Interviewer: The target is a bacterial Nudix hydrolase domain-containing protein.

Target sequence: MGFHDLYRMSSHAVITNHQQQVLLLKATYANQAWGLPGGGLDVGETIHQALLRECQEELGCTVEIAYLSGVYYHSAVNSHAFIFRCYLPEQAQIKLSDEHSAYEWFNLDELTDVQQKRVQDCLSFQGMVQSASF

Starting nanobody, numbered sequentially: QVQLVESGGGMVQPGGSLRLSCAASGFTDDKWTMSWVRRAPGKGPEWVSDILLVSGRIWYADSVKGRFTISRDNAKNTLYLQMNSLKPEDTALYYCARIELGDDFGLAHWGQGTQVTVSS

Here is the predicted structure of the unmutated complex.
Amino acid sequence: MGFHDLYRMSSHAVITNHQQQVLLLKATYANQAWGLPGGGLDVGETIHQALLRECQEELGCTVEIAYLSGVYYHSAVNSHAFIFRCYLPEQAQIKLSDEHSAYEWFNLDELTDVQQKRVQDCLSFQGMVQSASF
Amino acid sequence: QVQLVESGGGMVQPGGSLRLSCAASGFTDDKWTMSWVRRAPGKGPEWVSDILLVSGRIWYADSVKGRFTISRDNAKNTLYLQMNSLKPEDTALYYCARIELGDDFGLAHWGQGTQVTVSS
């Protein structure tokens, strides 16, 4: 019985440009990877609140949330990642915090298989929240 | 098994040049960045440059733009960092890394590093 089992949780945004390329940010911490905007939940936050807070911190603007498209369990870090379809406000300019050194727009075929699945599920969303384990 | 081996470090006077190499083996997937990351004494890791293997797209940290050039040899799985106009603040242990693209929890493989020392 797993009532006392603990999981990490994070919220991440899929944001695209007009060419349907996805926004990734280059972290200045940990392995300094390119990843989706977002991050871990603070105590007491909803997954939506965490998404909005992280995107405001990382992009310098308030993103518009369209929907939650999927929830993915990442076994290596014991974490559930919540993937949201988001849009930048009109004419928003990305203003990075110290946590990221660059941003860029990536084609889907440039992404790893894991990220491709999470992003493709998001962009092809038809009303059923997807899930997978990695 | 991924192996990353850096070479080409050394001592150089300010304004000088060095070329670092990173021999990579053990992977066939090209959905990774190859990176140069440096660590100065008493400081945390600082990203220097990336190349995305699948497309050849390249990025530089602001601190090295115009002075450093990342490249790779098409046939040898070898990453290079040409460092020109070196400054004392470029003194660091330089690591080659292979970092999974698009994964906040991603795997990374690191070399042992090669020391660059810029001093009079």
């Amino acid at each position: 019985m797993g009532f006392h089992d603990l999981y990490r949780m994070s919220s991440h945004a899929v944001i695209t440009n007009h060419q349907q390329q996805v926004l990734l940010l280059k972290a200045t911490y940990a392995n300094q990877a390119w990843g989706l905007p977002g991050g871990g939940l603070d105590v007491g936050e909803t997954i939506h609140q965490a998404l909005l807070r992280e995107c405001q911190e990382e992009l310098g603007c308030t993103v518009e949330i369209a929907y939650l498209s999927g929830v993915y369990y990442h076994s290596a870090v014991n974490s559930h990642a919540f993937i949201f379809r988001c849009y930048l406000p009109e004419q928003a300019q990305i203003k990075l915090s110290d946590e990221h050194s660059a941003y860029e727009w990536f084609n889907l075929d440039e992404l790893t298989d894991v990220q491709q699945k999470r992003v493709q599920d998001c962009l092809s969303f038809q009303g059923m929240v997807q899930s997978a384990s990695f | 098994q991924v192996q990353l081996v850096e070479s080409g470090g050394g001592m150089v006077q300010p304004g000088g040049s060095l070329r670092l190499s990173c021999a990579a083996s053990g992977f066939t997937d090209d959905k990774w960045t190859m990176s140069w990351v440096r660590r100065a004494p008493g400081k945390g890791p600082e990203w220097v440059s990336d190349i995305l293997l699948v497309s050849g797209r390249i990025w530089y940290a602001d601190s090295v733009k115009g002075r450093f050039t990342i490249s790779r040899d098409n046939a040898k799985n070898t990453l290079y960092l040409q460092m020109n106009s070196l400054k004392p603040e470029d003194t660091a242990l330089y690591y080659c890394a292979r970092i999974e693209l698009g994964d906040d929890f991603g795997l990374a493989h690191w070399g042992q590093g090669t020391q660059v020392t810029v001093s009079s």

Designer: All structures and binding outcomes here are predictions, with no experimental measurements behind them.

Interviewer: The first mutant combines V54I in CDR2 with D103G and L107A in CDR3. V54 rests against target E110, D103 grazes A33, W34, G35 and Q115, and L107 brushes N31. What happens?

Designer: The modelled interface improves, making this the current lead. The new residues make only light contact, but binder K31 gains a hydrogen bond to target Q116, and binder D104 a salt bridge to R118. Glycine may let the loop settle, though no single replacement can take the credit.

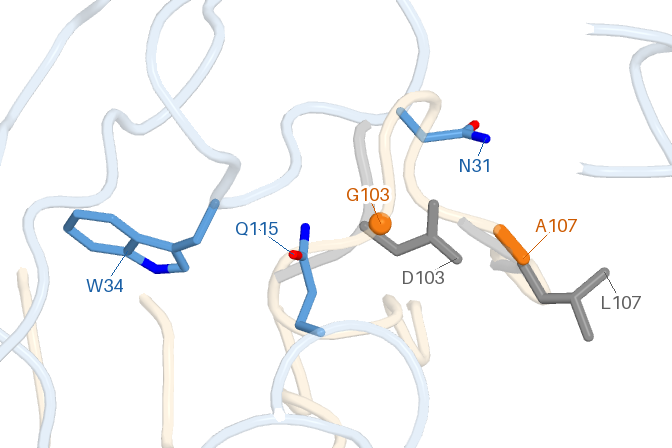
D103G and L107A, with old side chains gray, new ones orange, and target N31, W34 and Q115 blue. The close-ups each come from a single predicted structure, whose polar contacts are dashed; some don't hold up in repeat predictions, and the text doesn't count them.

Interviewer: Binder L52, in CDR2, lies against target F106 and E110. What does L52K do?

Designer: The modelled interface deteriorates sharply. No reliable pose emerges, so contacts cannot explain it. Possibly the aromatic F106 needs a nonpolar neighbour, despite the acid nearby.

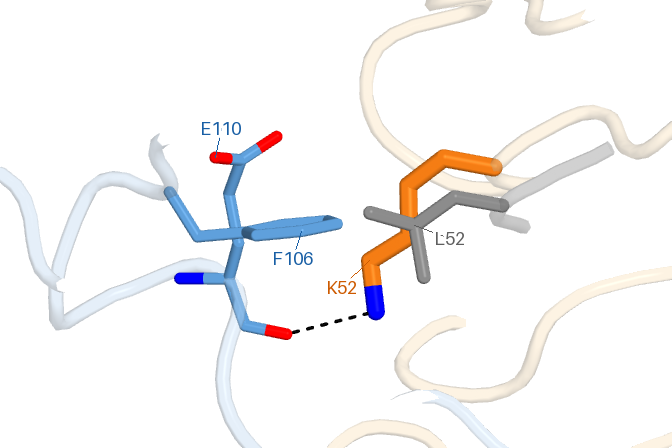
L52K beside target F106 and E110.

Interviewer: And I54V, restoring valine where isoleucine skims target D109 and E110?

Designer: The modelled interface is essentially unchanged, and the current lead keeps isoleucine. Valine rests on E110 again, so either branched side chain seems acceptable.

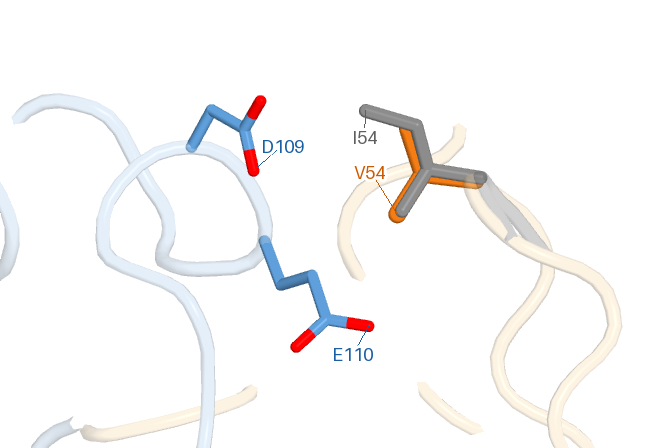
I54V with target D109 and E110.

Interviewer: In CDR1, S35 only just reaches target K26. How does S35D fare?

Designer: It improves the modelled interface and joins the current lead. Aspartate forms a salt bridge with K26, which already pairs with binder D50, so a second acid probably complements that charge. Binder W47 and F105 gain contact with target S101 and H74 respectively, while binder K31 loses its bond to Q116.

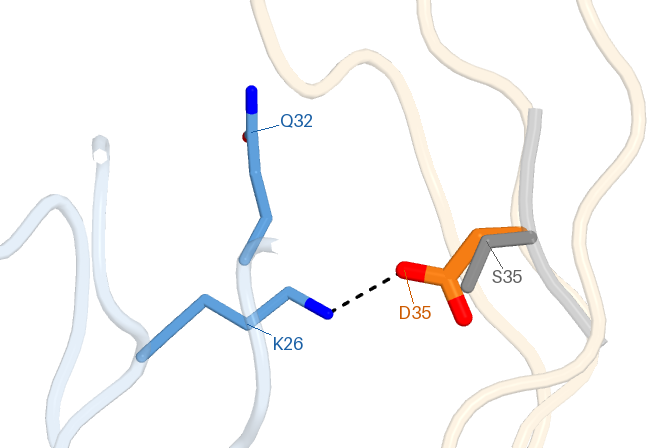
S35D near target K26 and Q32.

Interviewer: Take T33N, G103D and D104E together. T33 in CDR1 brushes target W34, G103 grazes A33 through G35 and Q115, and D104 hydrogen-bonds to H12 and pairs with R118.

Designer: The modelled interface deteriorates greatly. The glutamate keeps R118, but its hydrogen bond moves to the target's L36 backbone, and the other new residues make only glancing contact. Binder L52 loses target F106, while binder K31 and L101 lose L111. The added bulk may disturb that nonpolar packing, though the replacements' effects cannot be separated.

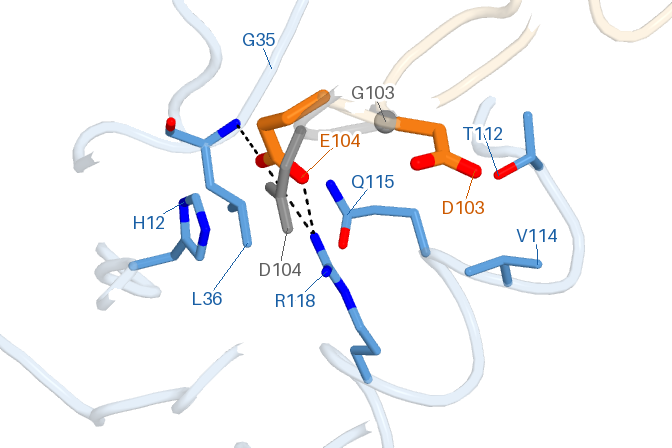
D104E and G103D among target H12, G35, L36, T112, V114, Q115 and R118.

Interviewer: L101 in CDR3 nestles among target L24, W34, F106 and L111. What about L101G?

Designer: With glycine, the modelled interface deteriorates. The position retains only a faint touch on target T112, and binder K31 loses its packing against L111 and T112. Removing the side chain probably leaves a hydrophobic pocket empty, which gains elsewhere do not offset.

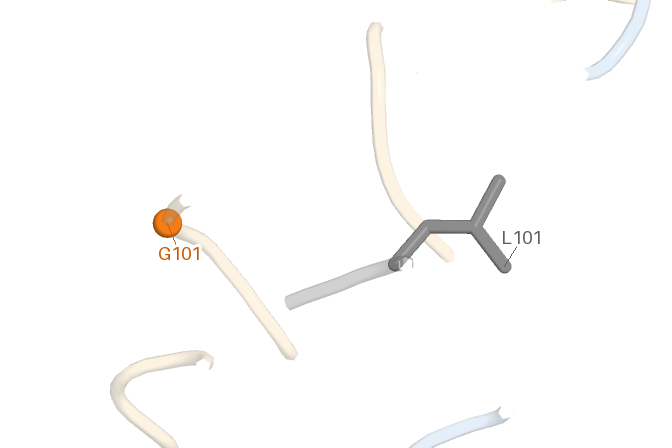
L101G, with the old binder laid onto the new pose.

Interviewer: R57 in CDR2 forms salt bridges with target E104 and E110 and hydrogen-bonds to the W105 backbone. What comes of R57W?

Designer: A large deterioration in the modelled interface. Tryptophan merely brushes E110, and all three polar links disappear. A neutral ring presumably cannot replace a positive charge between two acids.

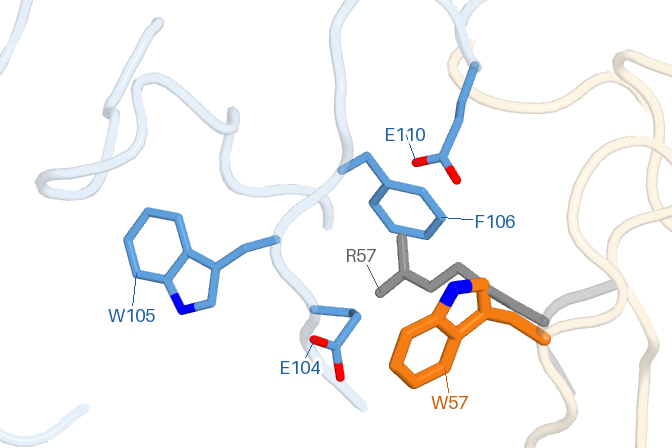
R57W with target E104, W105, F106 and E110.

Interviewer: Suppose R57K comes with G103H and G106H. The arginine has those same links, G103 its light contacts, and G106 in CDR3 a backbone hydrogen bond to target N31.

Designer: This mutant's modelled interface deteriorates. Lysine keeps target E110 and W105 but loses E104. Binder H103 hydrogen-bonds to target H12 and the L36 backbone, while binder H106 finds no stable partner. The losses may outweigh the gains, but this mutant isolates no cause.

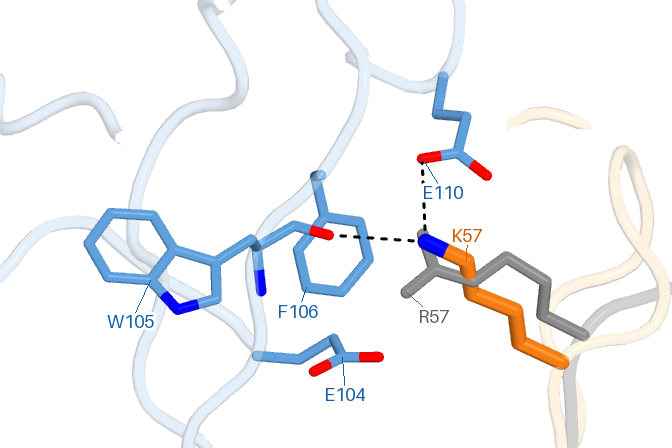
R57K beside target E104, W105, F106 and E110.

Interviewer: What about D35P, at the aspartate paired with target K26?

Designer: The modelled interface deteriorates severely. Proline hardly reaches K26 and cannot form the salt bridge. Serine also lacked that bridge, so proline may additionally strain the binder's backbone.

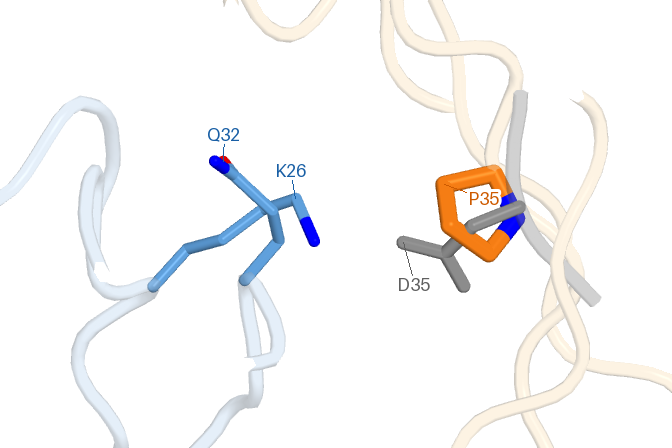
D35P near target K26 and Q32.

Interviewer: Consider D50W, G103T and G106S. D50 in CDR2 pairs with target K26 and hydrogen-bonds to W34, G103 skims the stretch around W34, and G106 bonds to N31.

Designer: Together they make the modelled interface much worse. Tryptophan gives up K26 and lies against target W34, E104 and F106. Binder W59 loses its packing on W34 and E104, and binder R57 its bridge to E104. Threonine meets target H74, V114 and R118, and serine bonds backbone to backbone with A33. Crowding by tryptophan is plausible, but is not isolated here.

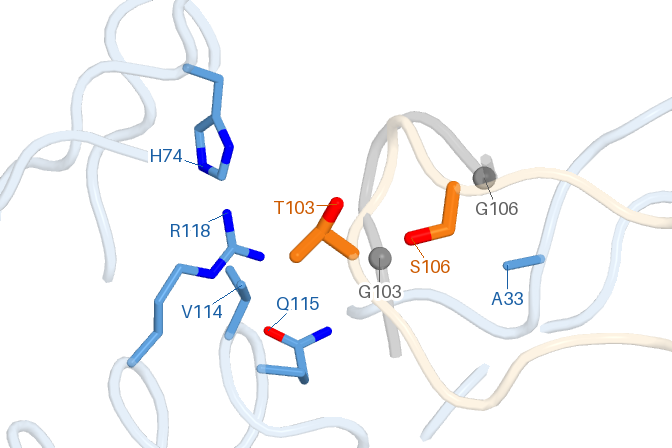
G103T and G106S with target A33, H74, V114, Q115 and R118.

Interviewer: And R57K alone, where arginine links target E104, E110 and W105?

Designer: The modelled interface deteriorates. Lysine holds only the salt bridge to E110. Charge alone seems insufficient, probably because arginine's broad guanidinium group can reach several partners at once.

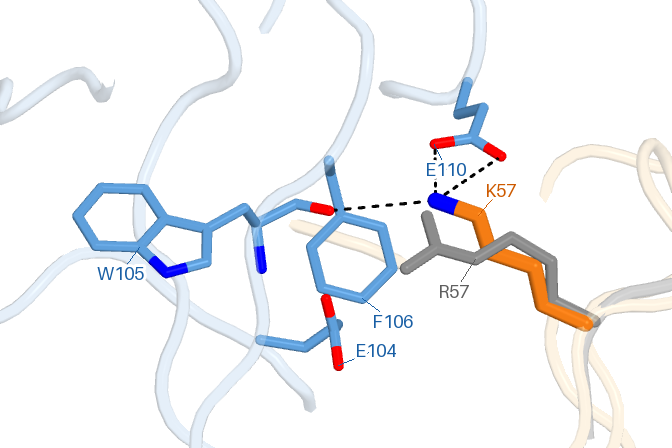
R57K and target E104, W105, F106 and E110.

Interviewer: Binder D104 hydrogen-bonds to target H12 and pairs with R118. How does D104S turn out?

Designer: It worsens the modelled interface. Serine just grazes H12, apparently too short to keep that bond and lacking the charge for R118.

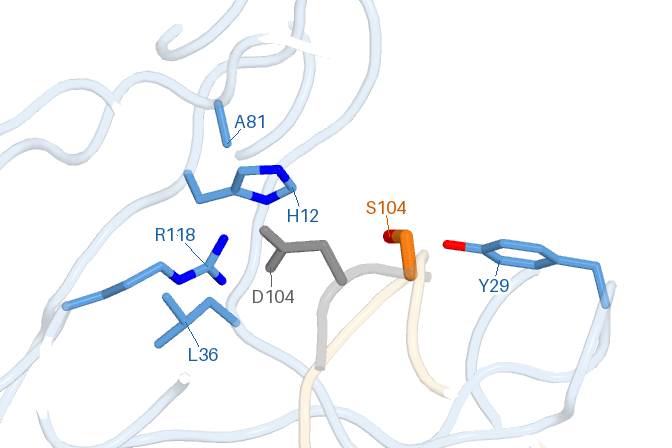
D104S amid target H12, Y29, L36, A81 and R118.

Interviewer: I99 in CDR3 leans on target A33. What follows from I99N?

Designer: The modelled interface deteriorates, although asparagine keeps A33 and adds a hydrogen bond to the target's N31 backbone. The contacts do not explain this; burying a polar amide may cost more than the bond returns.

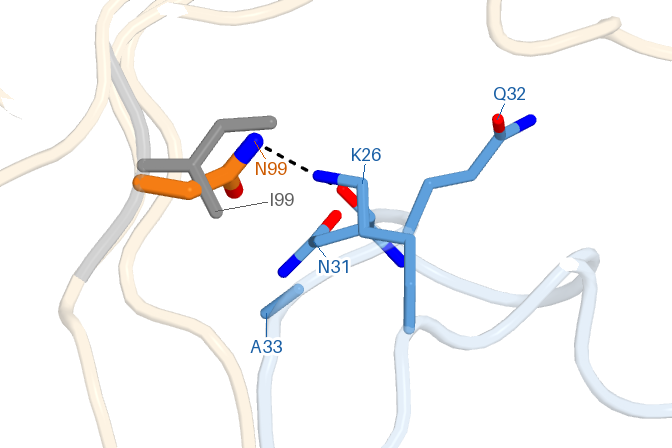
I99N with target K26, N31, Q32 and A33.

Interviewer: F105 in CDR3 sits against target H74, V77 and S79. What does F105Y do?

Designer: The modelled interface improves, and this mutant becomes the current lead. Tyrosine keeps H74 and V77, exchanges S79 for R118, and hydrogen-bonds to target S10 and H12. Its hydroxyl likely adds polar anchoring while the ring preserves the packing.

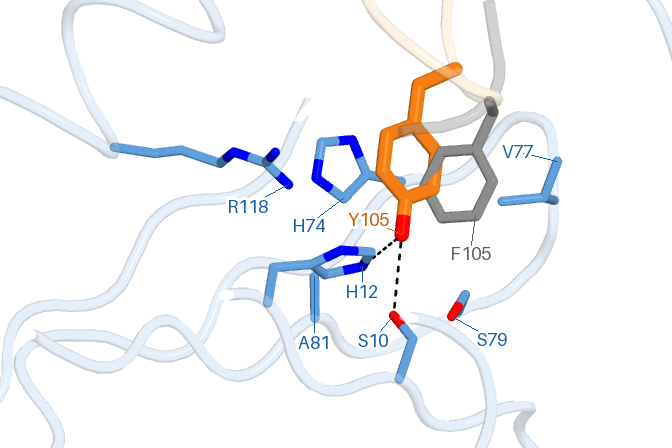
F105Y among target S10, H12, H74, V77, S79, A81 and R118.

Interviewer: E100 in CDR3 lightly touches target A33 and T112. What about E100I?

Designer: The modelled interface deteriorates. Isoleucine sits more closely against T112, so the contacts offer no clear reason. Perhaps the position is exposed enough to prefer a charged residue.

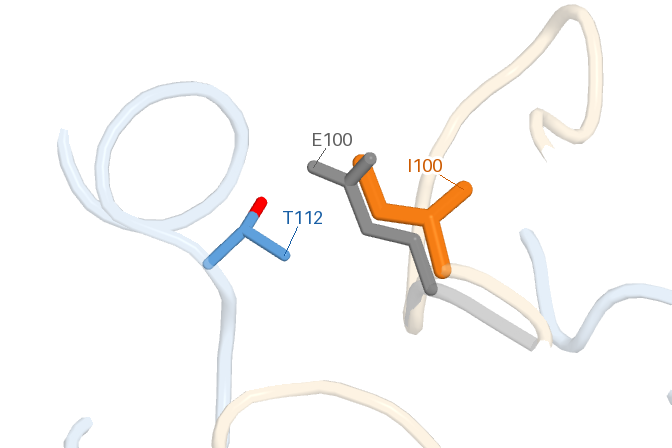
E100I beside target T112.

Interviewer: In the current lead, binder D104 now only brushes target Y29. How does D104F fare?

Designer: It brings a deterioration in the modelled interface, even though phenylalanine contacts target S10, H12, V77 and S79. The ring may compete with binder Y105, which uses much of that surface.

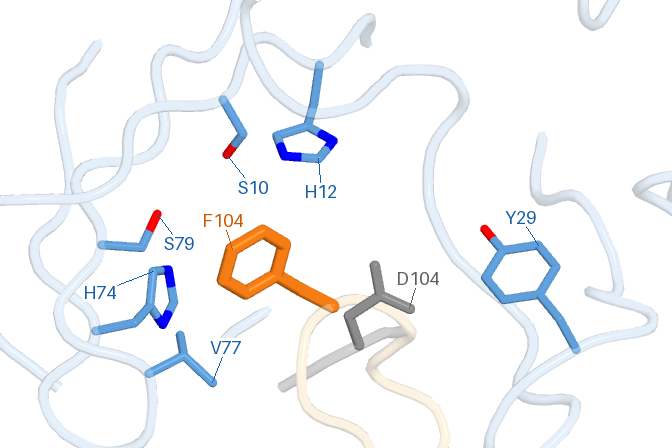
D104F with target S10, H12, Y29, H74, V77 and S79.

Interviewer: Which design is best overall?

Designer: The one carrying S35D, V54I, D103G, F105Y and L107A. Its modelled interface is greatly improved over the start and is predicted with confidence.

Final sequence: QVQLVESGGGMVQPGGSLRLSCAASGFTDDKWTMDWVRRAPGKGPEWVSDILLISGRIWYADSVKGRFTISRDNAKNTLYLQMNSLKPEDTALYYCARIELGGDYGAAHWGQGTQVTVSS

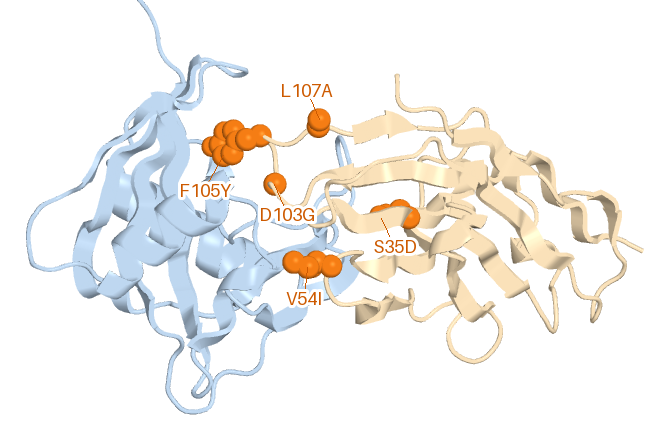
The final complex, with the target pale blue, the binder pale orange, and side chains that differ from the start as orange spheres.

Interviewer: What does this target want from a binder?

Designer: The predictions favor matched charges: aspartates at binder positions 35 and 50 around target K26, and arginine at 57 spanning target E104 and E110. They favor nonpolar packing too, with leucines at 52 and 101 on the patch around target F106, and isoleucine at 99 against target A33. Binder W47 and W59 also contribute contacts, though neither is varied.

In CDR3, they favor tyrosine at 105 to reach target S10 and H12, along with glutamate at 100 and aspartate at 104. Glycine at 103 appears suitable, but is only assessed in combinations.

They disfavor proline at 35, lysine at 52, lysine or tryptophan at 57, and removing the side chain at 101. Extra contact alone is a poor guide: the predictions favor additions that preserve the existing charge pairs around target K26 and E104 and the hydrophobic packing between them.